Nanobody variants against a PH domain-containing protein from Aspergillaceae

Target sequence: MLYNALIRTHHITSRKKVSALKRAADTHNCFVLLRSGGCPGIMYVESRDMNSVESWVDVVRNLRYKDFQLVSRPGAIIRDDQPGESKPDRRPQSSDIPTLPHVGLSEVESVKEFGSIMEQRGIWQWWRKGMGYLS

Starting nanobody, numbered sequentially along the chain: QVQLVESGGALVQPGGSLRLSCAASGFTLGKGDPRWYRQAPGKEREWVAGMFKSFILISYEDSVKGRFTISRDDARNTVYLQMNSLKPEDTAVYYCNVNGPGSYWGQGTQVTVSS

Folding the sequences together gives this model.
């Protein structure tokens, strides 16, 4: 079972704060993706352990980013619906977990690139809902 | 000292192909996340394609999917952008960017697609 969260801020530009978030990603065994260098700042965190995601989010809260919003709270990953199926397959399978990204923190400067990564991870609908792009 | 140098930009007709190169020096490309951006006249710079090591992924902006291919040659420390089925809206200055311990940019290479 994978768990994730999504955070929005005004900017992510402080190299000191990003270094702290990178160390926290390693300490808590999280994959973290940041949209840095522009407005809005976006943070995605993922882990096999719910407490790890929550702990990393707490580190973000303590860094006091301007306009911090936890736009998707820590929870089990919500996957996109399968194309062409009338109903989602709800049977649990040991192979439902996608290949886990490497633990650590990565940065992109483009919201479009961030979204493309979310789409390839199979969480496009969850991503758009969190960001407020669904209407 | 890190330097990124793009080359291969040219004037081509619609439907044509180009291959852009970005040669890196002072930095090993295999330790970064290389990507291509472009900036058309009067528009903001936009992301086109990227390689993302942590996900072991290659990503493309929607309007270029199926036409453009990003690749890397670690022996030559070079990243490429193969551009096929070029359209007038692909006209732009193309920039190489590598993100690792810092963010590094080339000076760009001009691609013009004109009938």
């Amino acid at each position: 079972m994978l768990y994730n969260a999504l955070i929005r801020t005004h900017h992510i530009t402080s190299r000191k704060k990003v270094s702290a978030l990178k160390r926290a990603a390693d300490t808590h065994n999280c994959f973290v993706l940041l949209r840095s260098g522009g407005c809005p700042g976006i943070m995605y965190v993922e882990s096999r352990d719910m407490n790890s995601v929550e702990s990393w989010v707490d580190v973000v809260r303590n860094l006091r980013y301007k306009d911090f919003q936890l736009v998707s709270r820590p929870g089990a990953i919500i996957r996109d619906d399968q194309p062409g199926e009338s109903k989602p397959d709800r049977r649990p399978q040991s192979s439902d977990i996608p290949t886990l990204p490497h633990v650590g923190l990565s940065e992109v400067e483009s919201v479009k690139e961030f979204g493309s990564i979310m789409e390839q991870r199979g969480i496009w609908q969850w991503w758009r809902k969190g960001m407020g792009y669904l209407s | 000292q890190v330097q990124l140098v793009e080359s291969g930009g040219a004037l081509v007709q619609p439907g044509g192909s180009l291959r852009l190169s970005c040669a890196a020096s002072g930095f090993t490309l295999g330790k970064g996340d290389p990507r291509w951006y472009r900036q058309a006249p009067g528009k903001e710079r936009e992301w086109v394609a990227g390689m993302f090591k942590s996900f072991i992924l290659i990503s493309y902006e929607d309007s270029v999917k199926g036409r453009f291919t990003i690749s890397r040659d670690d022996a030559r420390n070079t990243v490429y952008l193969q551009m096929n089925s070029l359209k007038p809206e692909d006209t732009a200055v193309y920039y190489c960017n590598v993100n690792g311990p810092g963010s590094y940019w080339g000076q760009g290479t001009q691609v013009t697609v004109s009938s």

All structures and binding effects described here were computed rather than measured, so they remain predictions, however plausible.

Variant 1. S54W, in CDR2 of the starting design, was expected to leave binding about the same. Ser54 had hydrogen-bonded to the target's Ser106 and, backbone to backbone, to His102. Tryptophan gave up those bonds and packed against the target's Phe31. The aromatic contact may have just offset the lost polar ones, and the edit was not kept.

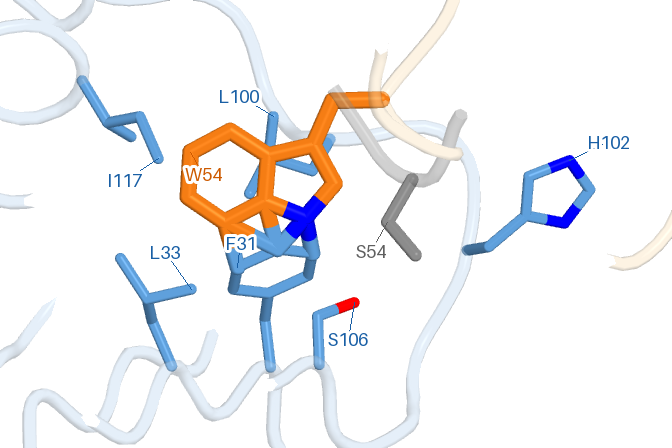
S54W near target Phe31, His102 and Ser106, with the old side chain gray, the new one orange and target residues blue. Throughout, dashed lines are the polar contacts of just the one model drawn; the text follows the consensus of the predictions, so the two can differ.

Variant 2. L57H, also in CDR2, was expected to hurt. Leu57 had rested against Gln120 on a target helix, whereas the histidine variant could not be placed on the target with confidence. A polar ring may have suited this spot less well than an aliphatic side chain, but there were no reliable contacts to confirm that. Leucine stayed.

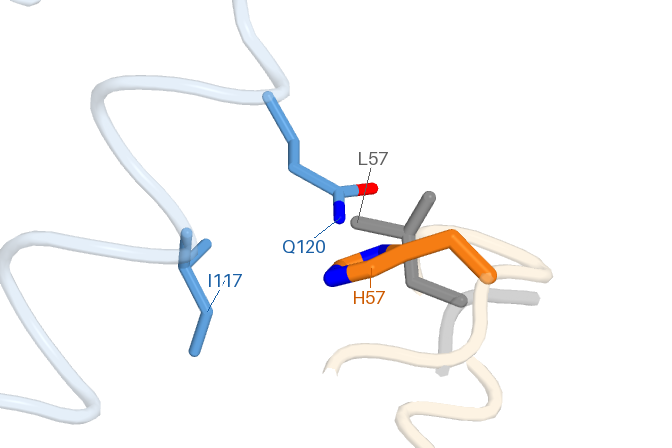
L57H beside target Ile117 and Gln120.

Variant 3. F52L in CDR2, with N99L and G100I in CDR3, was expected to help greatly. Phe52 had packed against the target's Val108 and Ile117, and the smaller leucine kept the Ile117 contact. Asn99 had hydrogen-bonded to the backbone of target Glu107, while Leu99 lay against Val108 and Glu109. Position 100 made no lasting contact before or after. Covering Val108 with a nonpolar CDR3 side chain was a plausible source of the gain, though no edit was tested alone. This variant became the working design.

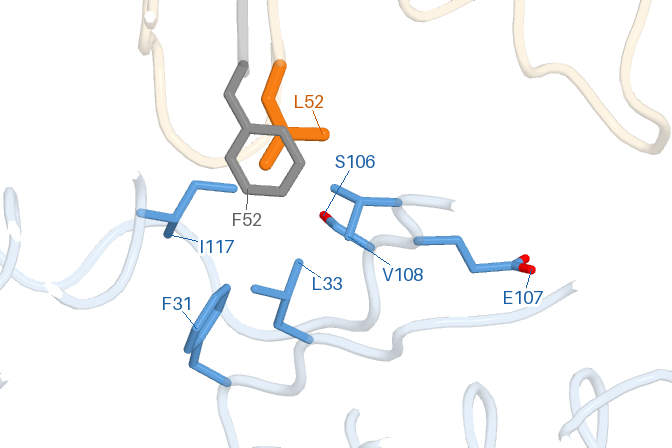
F52L among target Phe31, Leu33, Ser106, Val108 and Ile117.

Variant 4. Combining S54Y and L57H with S103V in CDR3 was expected to hurt badly. Tyr54 traded the serine's bond to target Ser106 for a backbone bond to His102. His57 hydrogen-bonded to target Gln120 in place of leucine's packing on Ile117 and Gln120. Val103, lacking a hydroxyl, lost the bond to target Glu109, and the binder's Leu99 also left that glutamate as framework Tyr37 engaged it. L57H had been unfavorable alone and probably contributed, but the other edits could not be cleared. None was retained.

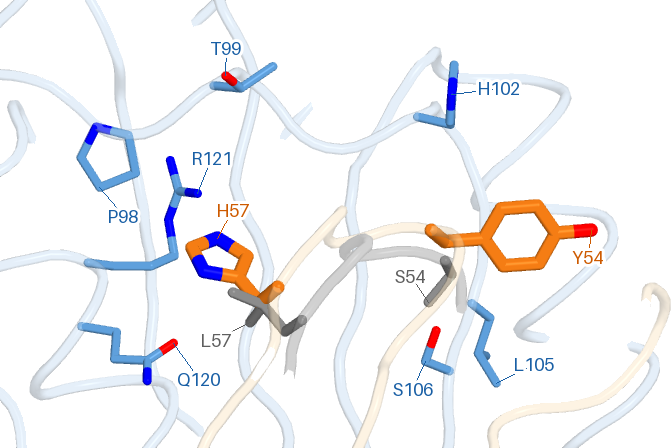
S54Y and L57H, with target His102, Ser106, Gln120 and Arg121.

Variant 5. A large loss was expected from R35N in CDR1 together with L52F and S54A, and no dependable pose emerged. Arg35 had formed a salt bridge with target Glu113, packed against it and hydrogen-bonded to the Glu107 backbone. Asparagine, short and neutral, could not supply that charge pairing. Ala54 lacked the hydroxyl that had bonded to target Ser106, and Phe52 restored a bulkier ring where leucine had met Ile117. Losing the arginine was a reasonable suspect, though unproven. The working design stood.

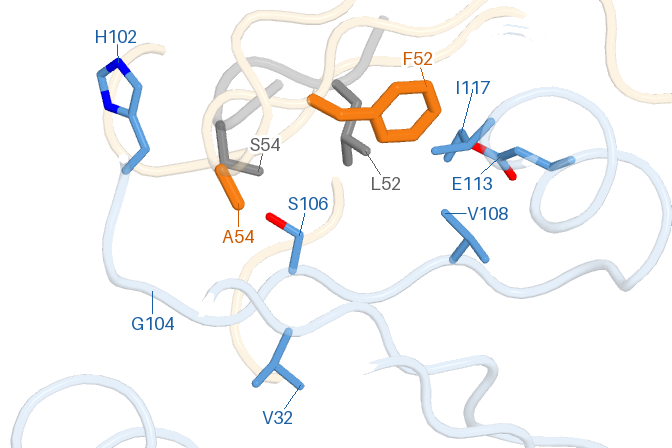
L52F and S54A near target Ser106, Val108, Glu113 and Ile117.

Variant 6. On its own, L99Y was expected to hurt. Tyrosine packed against target Glu107 and hydrogen-bonded to it, but abandoned leucine's contacts with Val108 and Glu109. An exposed hydrogen bond competes with water and may have been poor payment for the lost cover over a valine. Leu99 was kept.

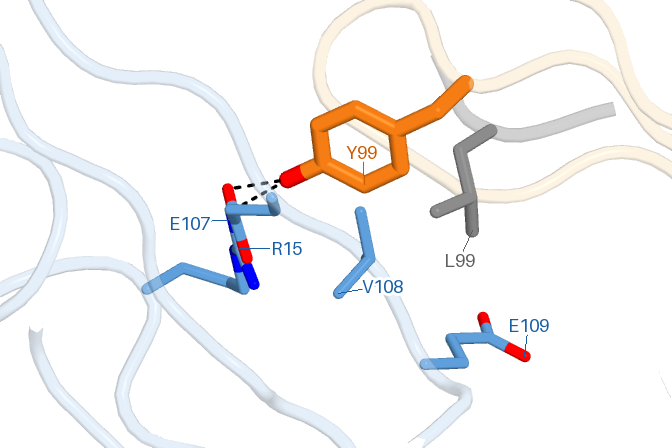
L99Y with target Arg15, Glu107, Val108 and Glu109.

Variant 7. G50Y and F55Q in CDR2, joined by L99E, were expected to hurt, and the nanobody adopted a different pose. Gly50 had only grazed target Glu113, while Tyr50 packed on Pro101 and His102. Gln55 held none of the phenylalanine's contacts with target Leu33, Pro101, Ile117 and Arg121. Glu99 left Val108 and Glu109 for the target's Pro98 and Thr99, hydrogen-bonding to the latter. Added bulk at position 50, or an acid near the target's glutamates, might have disfavored the original pose. The variant was dropped.

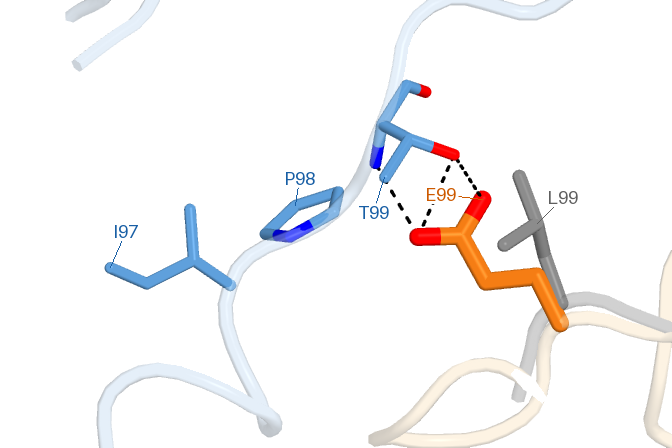
L99E with target Ile97, Pro98 and Thr99, the old binder superimposed on the new pose.

Variant 8. Weaker binding was expected with S54V, F55G and L99K. Neither Val54 nor Gly55 held a steady contact, so the bond to target Ser106 and the phenylalanine's packing were gone. Lys99 packed on target Glu107 and formed a salt bridge with Glu109, but left Val108, and the binder's Ser103 lost its bond to Glu109. Elsewhere, binder Leu57 reached Phe31 and the backbone of binder Tyr60 bonded to Ser116. These gains evidently did not compensate, and the edits were set aside.

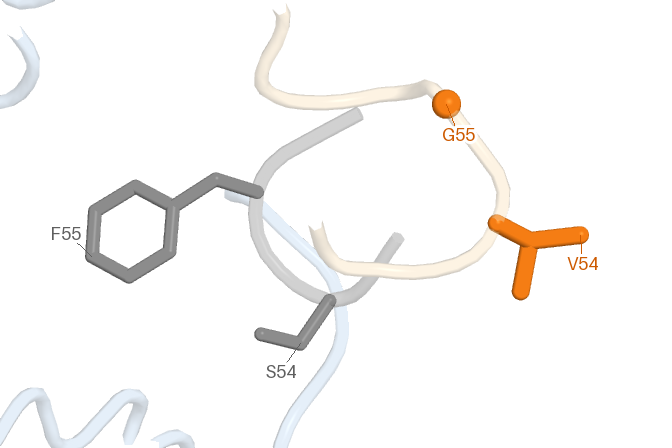
F55G and S54V, the old binder superimposed on the new pose, with no target residue close enough to draw.

Variant 9. R35N, S54A and F55Y together were expected to hurt severely. No trustworthy pose showed what became of the bridge from Arg35 to target Glu113, the bond from Ser54 to Ser106, or the packing of Phe55. This variant shared R35N and S54A with variant 5. Since tryptophan had been tolerated in place of Ser54, the arginine looked the likelier cause, although the two edits were never separated. Nothing was carried forward.

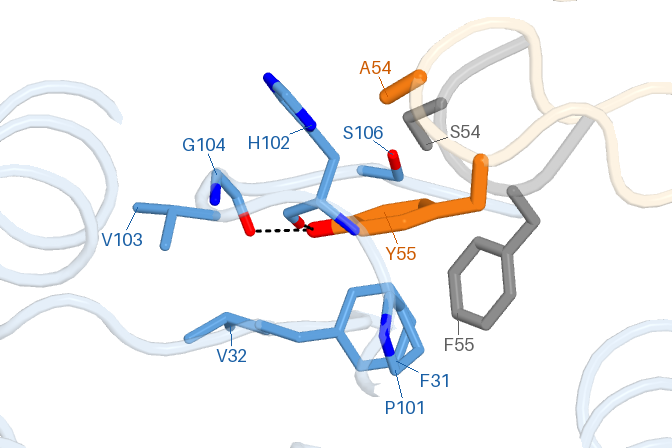
F55Y and S54A near target Phe31, Pro101, His102 and Ser106.

Variant 10. The single CDR3 edit P101D was expected to help. The proline had made no stable contact, whereas aspartate just reached Arg15 on a target helix. The binder's Ser59 also gained a hydrogen bond to target Gln120. Opposite charges attract even without tight packing, which could account for the benefit, as could freeing the loop from proline's constraint. The variant became the working design.

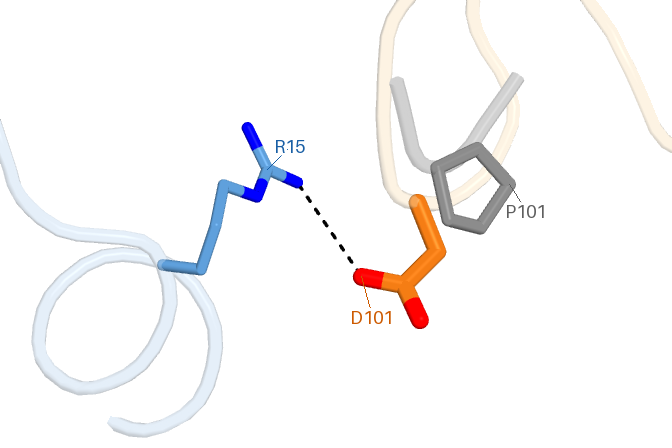
P101D and target Arg15.

Variant 11. S54V alone was expected to make little difference. Valine exchanged the hydrogen bond to target Ser106 for packing on Gly104 in the same strand. The binder's Phe55 lost Ile117 and met the target's Tyr44, while binder Ser59 let go of Gln120. The trade appeared roughly even, suggesting that the hydroxyl at position 54 was dispensable. Serine remained in the working design.

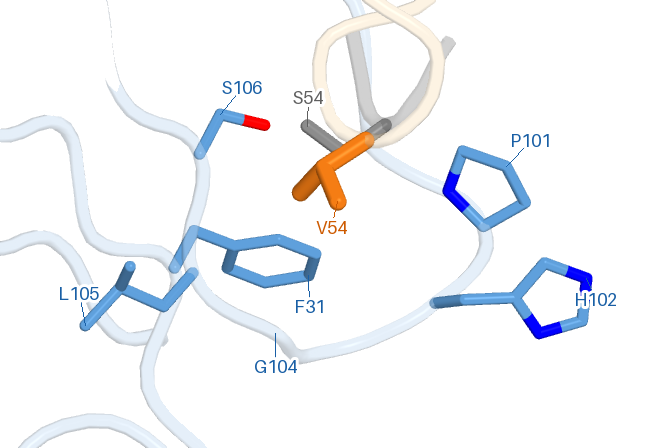
S54V beside target Phe31, His102, Gly104, Leu105 and Ser106.

Variant 12. L57I was expected neither to help nor to hurt. Isoleucine packed on target Ile117 and Gln120 just as leucine had, consistent with their similar size and nonpolar character. The bond from binder Ser59 to Gln120 disappeared again without apparent cost, so it was probably not the main benefit of P101D. The edit was not adopted.

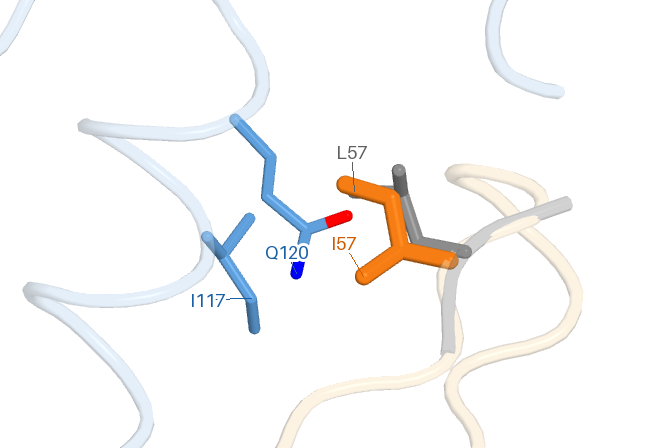
L57I against target Ile117 and Gln120.

Variant 13. K53V, in CDR2, was expected to hurt. Lys53 had only brushed target His102, and valine made no persistent contact. Binder Phe55 gained packing on Ser106, and binder Ser59 lost its Gln120 bond. These small changes did not explain the result; the lost charge or an altered loop shape might have mattered. Lysine was retained.

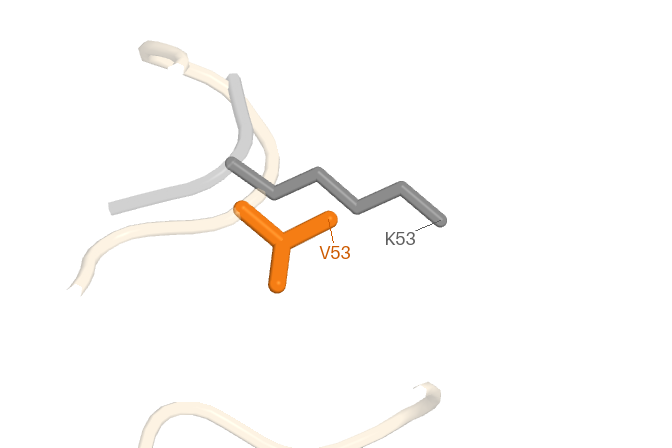
K53V, with no target residue close enough to draw.

Variant 14. Three adjacent CDR2 edits, S54V, F55G and I56G, were expected to help. Gly55 surrendered the ring's packing on target Phe31, Ile117 and Arg121 and only skimmed His102, while position 56 still made no steady contact. In place of serine's bond, Val54 packed against target Phe31, His102, Gly104, Leu105 and Ser106, with a backbone hydrogen bond to Ser106. Binder Asp33, in CDR1, newly bonded to Ser106 and the Glu107 backbone, although binder Trp47 left Ser110 and Ser59 left Gln120. Paired glycines may have let the loop bend and seat the valine, which had brought no gain alone. Variant 8 had also carried S54V and F55G, but with Ile56, Lys99 and Pro101, so context evidently mattered. All three edits entered the working design.

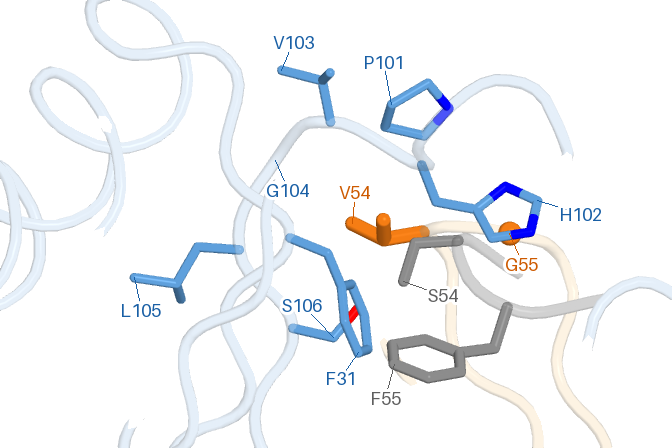
S54V and F55G with target Phe31, His102, Gly104, Leu105 and Ser106.

Variant 15. No real change was expected from L57A. By now Leu57 had only glancing contact with target Phe31, Ile117, Gln120 and Arg121, so trimming it presumably cost little. Alanine stayed just within reach of Gln120, and the backbone of binder Lys53 gained a bond to Ser106. The working design kept leucine.

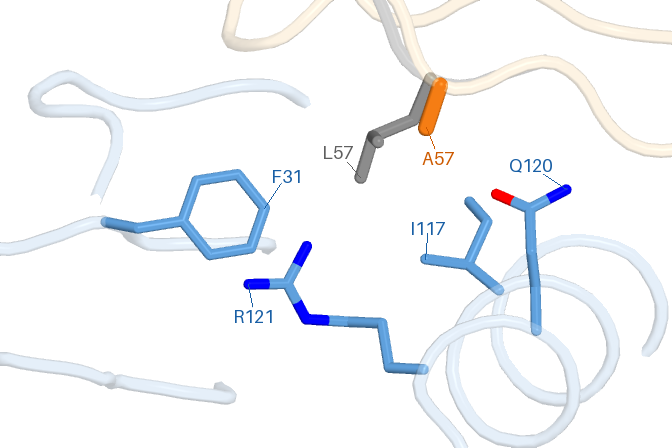
L57A near target Phe31, Ile117, Gln120 and Arg121.

Variant 16. D33H, L52V and S59Y were expected to hurt considerably, and the pose shifted. His33 lost the aspartate's bonds to target Ser106 and Glu107, merely grazing Glu107 and Val108. The shorter Val52 only brushed Phe31 and Ile117, where leucine had packed on Leu33, Ser106 and Ile117. Tyr59, unlike the lightly touching serine, pressed on target Glu113, Ser116 and Ile117 and hydrogen-bonded to Glu113. Binder Arg35 gained a salt bridge to Glu109 but lost Glu107 and Val108, binder Trp47 lost its Glu113 bond, and binder Leu57 met Arg121. New helix contacts apparently could not replace the grip on the strand, though no single edit could be blamed. The variant was discarded.

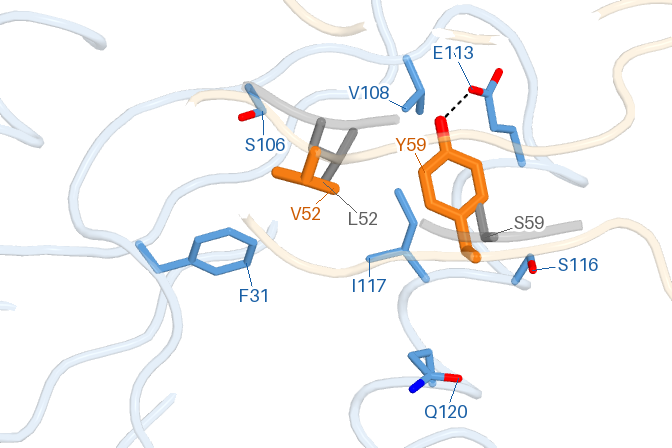
S59Y and L52V among target Phe31, Ser106, Glu113, Ser116 and Ile117.

The best design overall was variant 14, carrying F52L, S54V, F55G, I56G, N99L, G100I and P101D. It was predicted to bind far better than the start, with a confidently modelled interface.

Final sequence: QVQLVESGGALVQPGGSLRLSCAASGFTLGKGDPRWYRQAPGKEREWVAGMLKVGGLISYEDSVKGRFTISRDDARNTVYLQMNSLKPEDTAVYYCNVLIDGSYWGQGTQVTVSS

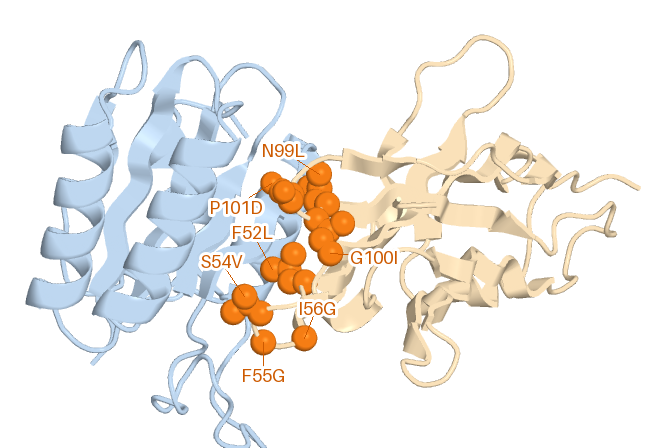
The final complex, with the target pale blue, the binder pale orange and side chains that differ from the start as orange spheres.

The predictions favored a binder that gripped both the target strand from Gly104 to Val108 and the helix bearing Glu113 and Ile117. Compact nonpolar side chains supplied much of the packing: binder Leu52 on Leu33, Ser106 and Ile117, Leu99 over Glu107 to Glu109, and Val54, followed by two glycines, against Phe31 and the strand. Framework Trp47 lay along the helix.

Around that packing, the favored design matched the target's charges and hydrogen-bonding groups. Binder Arg35 paired with Glu113, and Asp101 formed a salt bridge with Arg15 in the final model. Binder Asp33 bonded to Ser106 and the Glu107 backbone, Lys53 to the Leu105 backbone, Ser103 to Glu109, and the Ile58 backbone to Gln120. Binder Asp62 remained near the like-charged target Glu119, an untested mismatch.

The predictions argued against histidine at binder position 57, where aliphatic residues were tolerated, and against tyrosine at 99 or valine at 53. Less certainly, because the edits came in groups, they discouraged removing Arg35, Asp33 or Ser103, shortening Leu52, placing a charge at 99, or adding bulk at 50 or 59.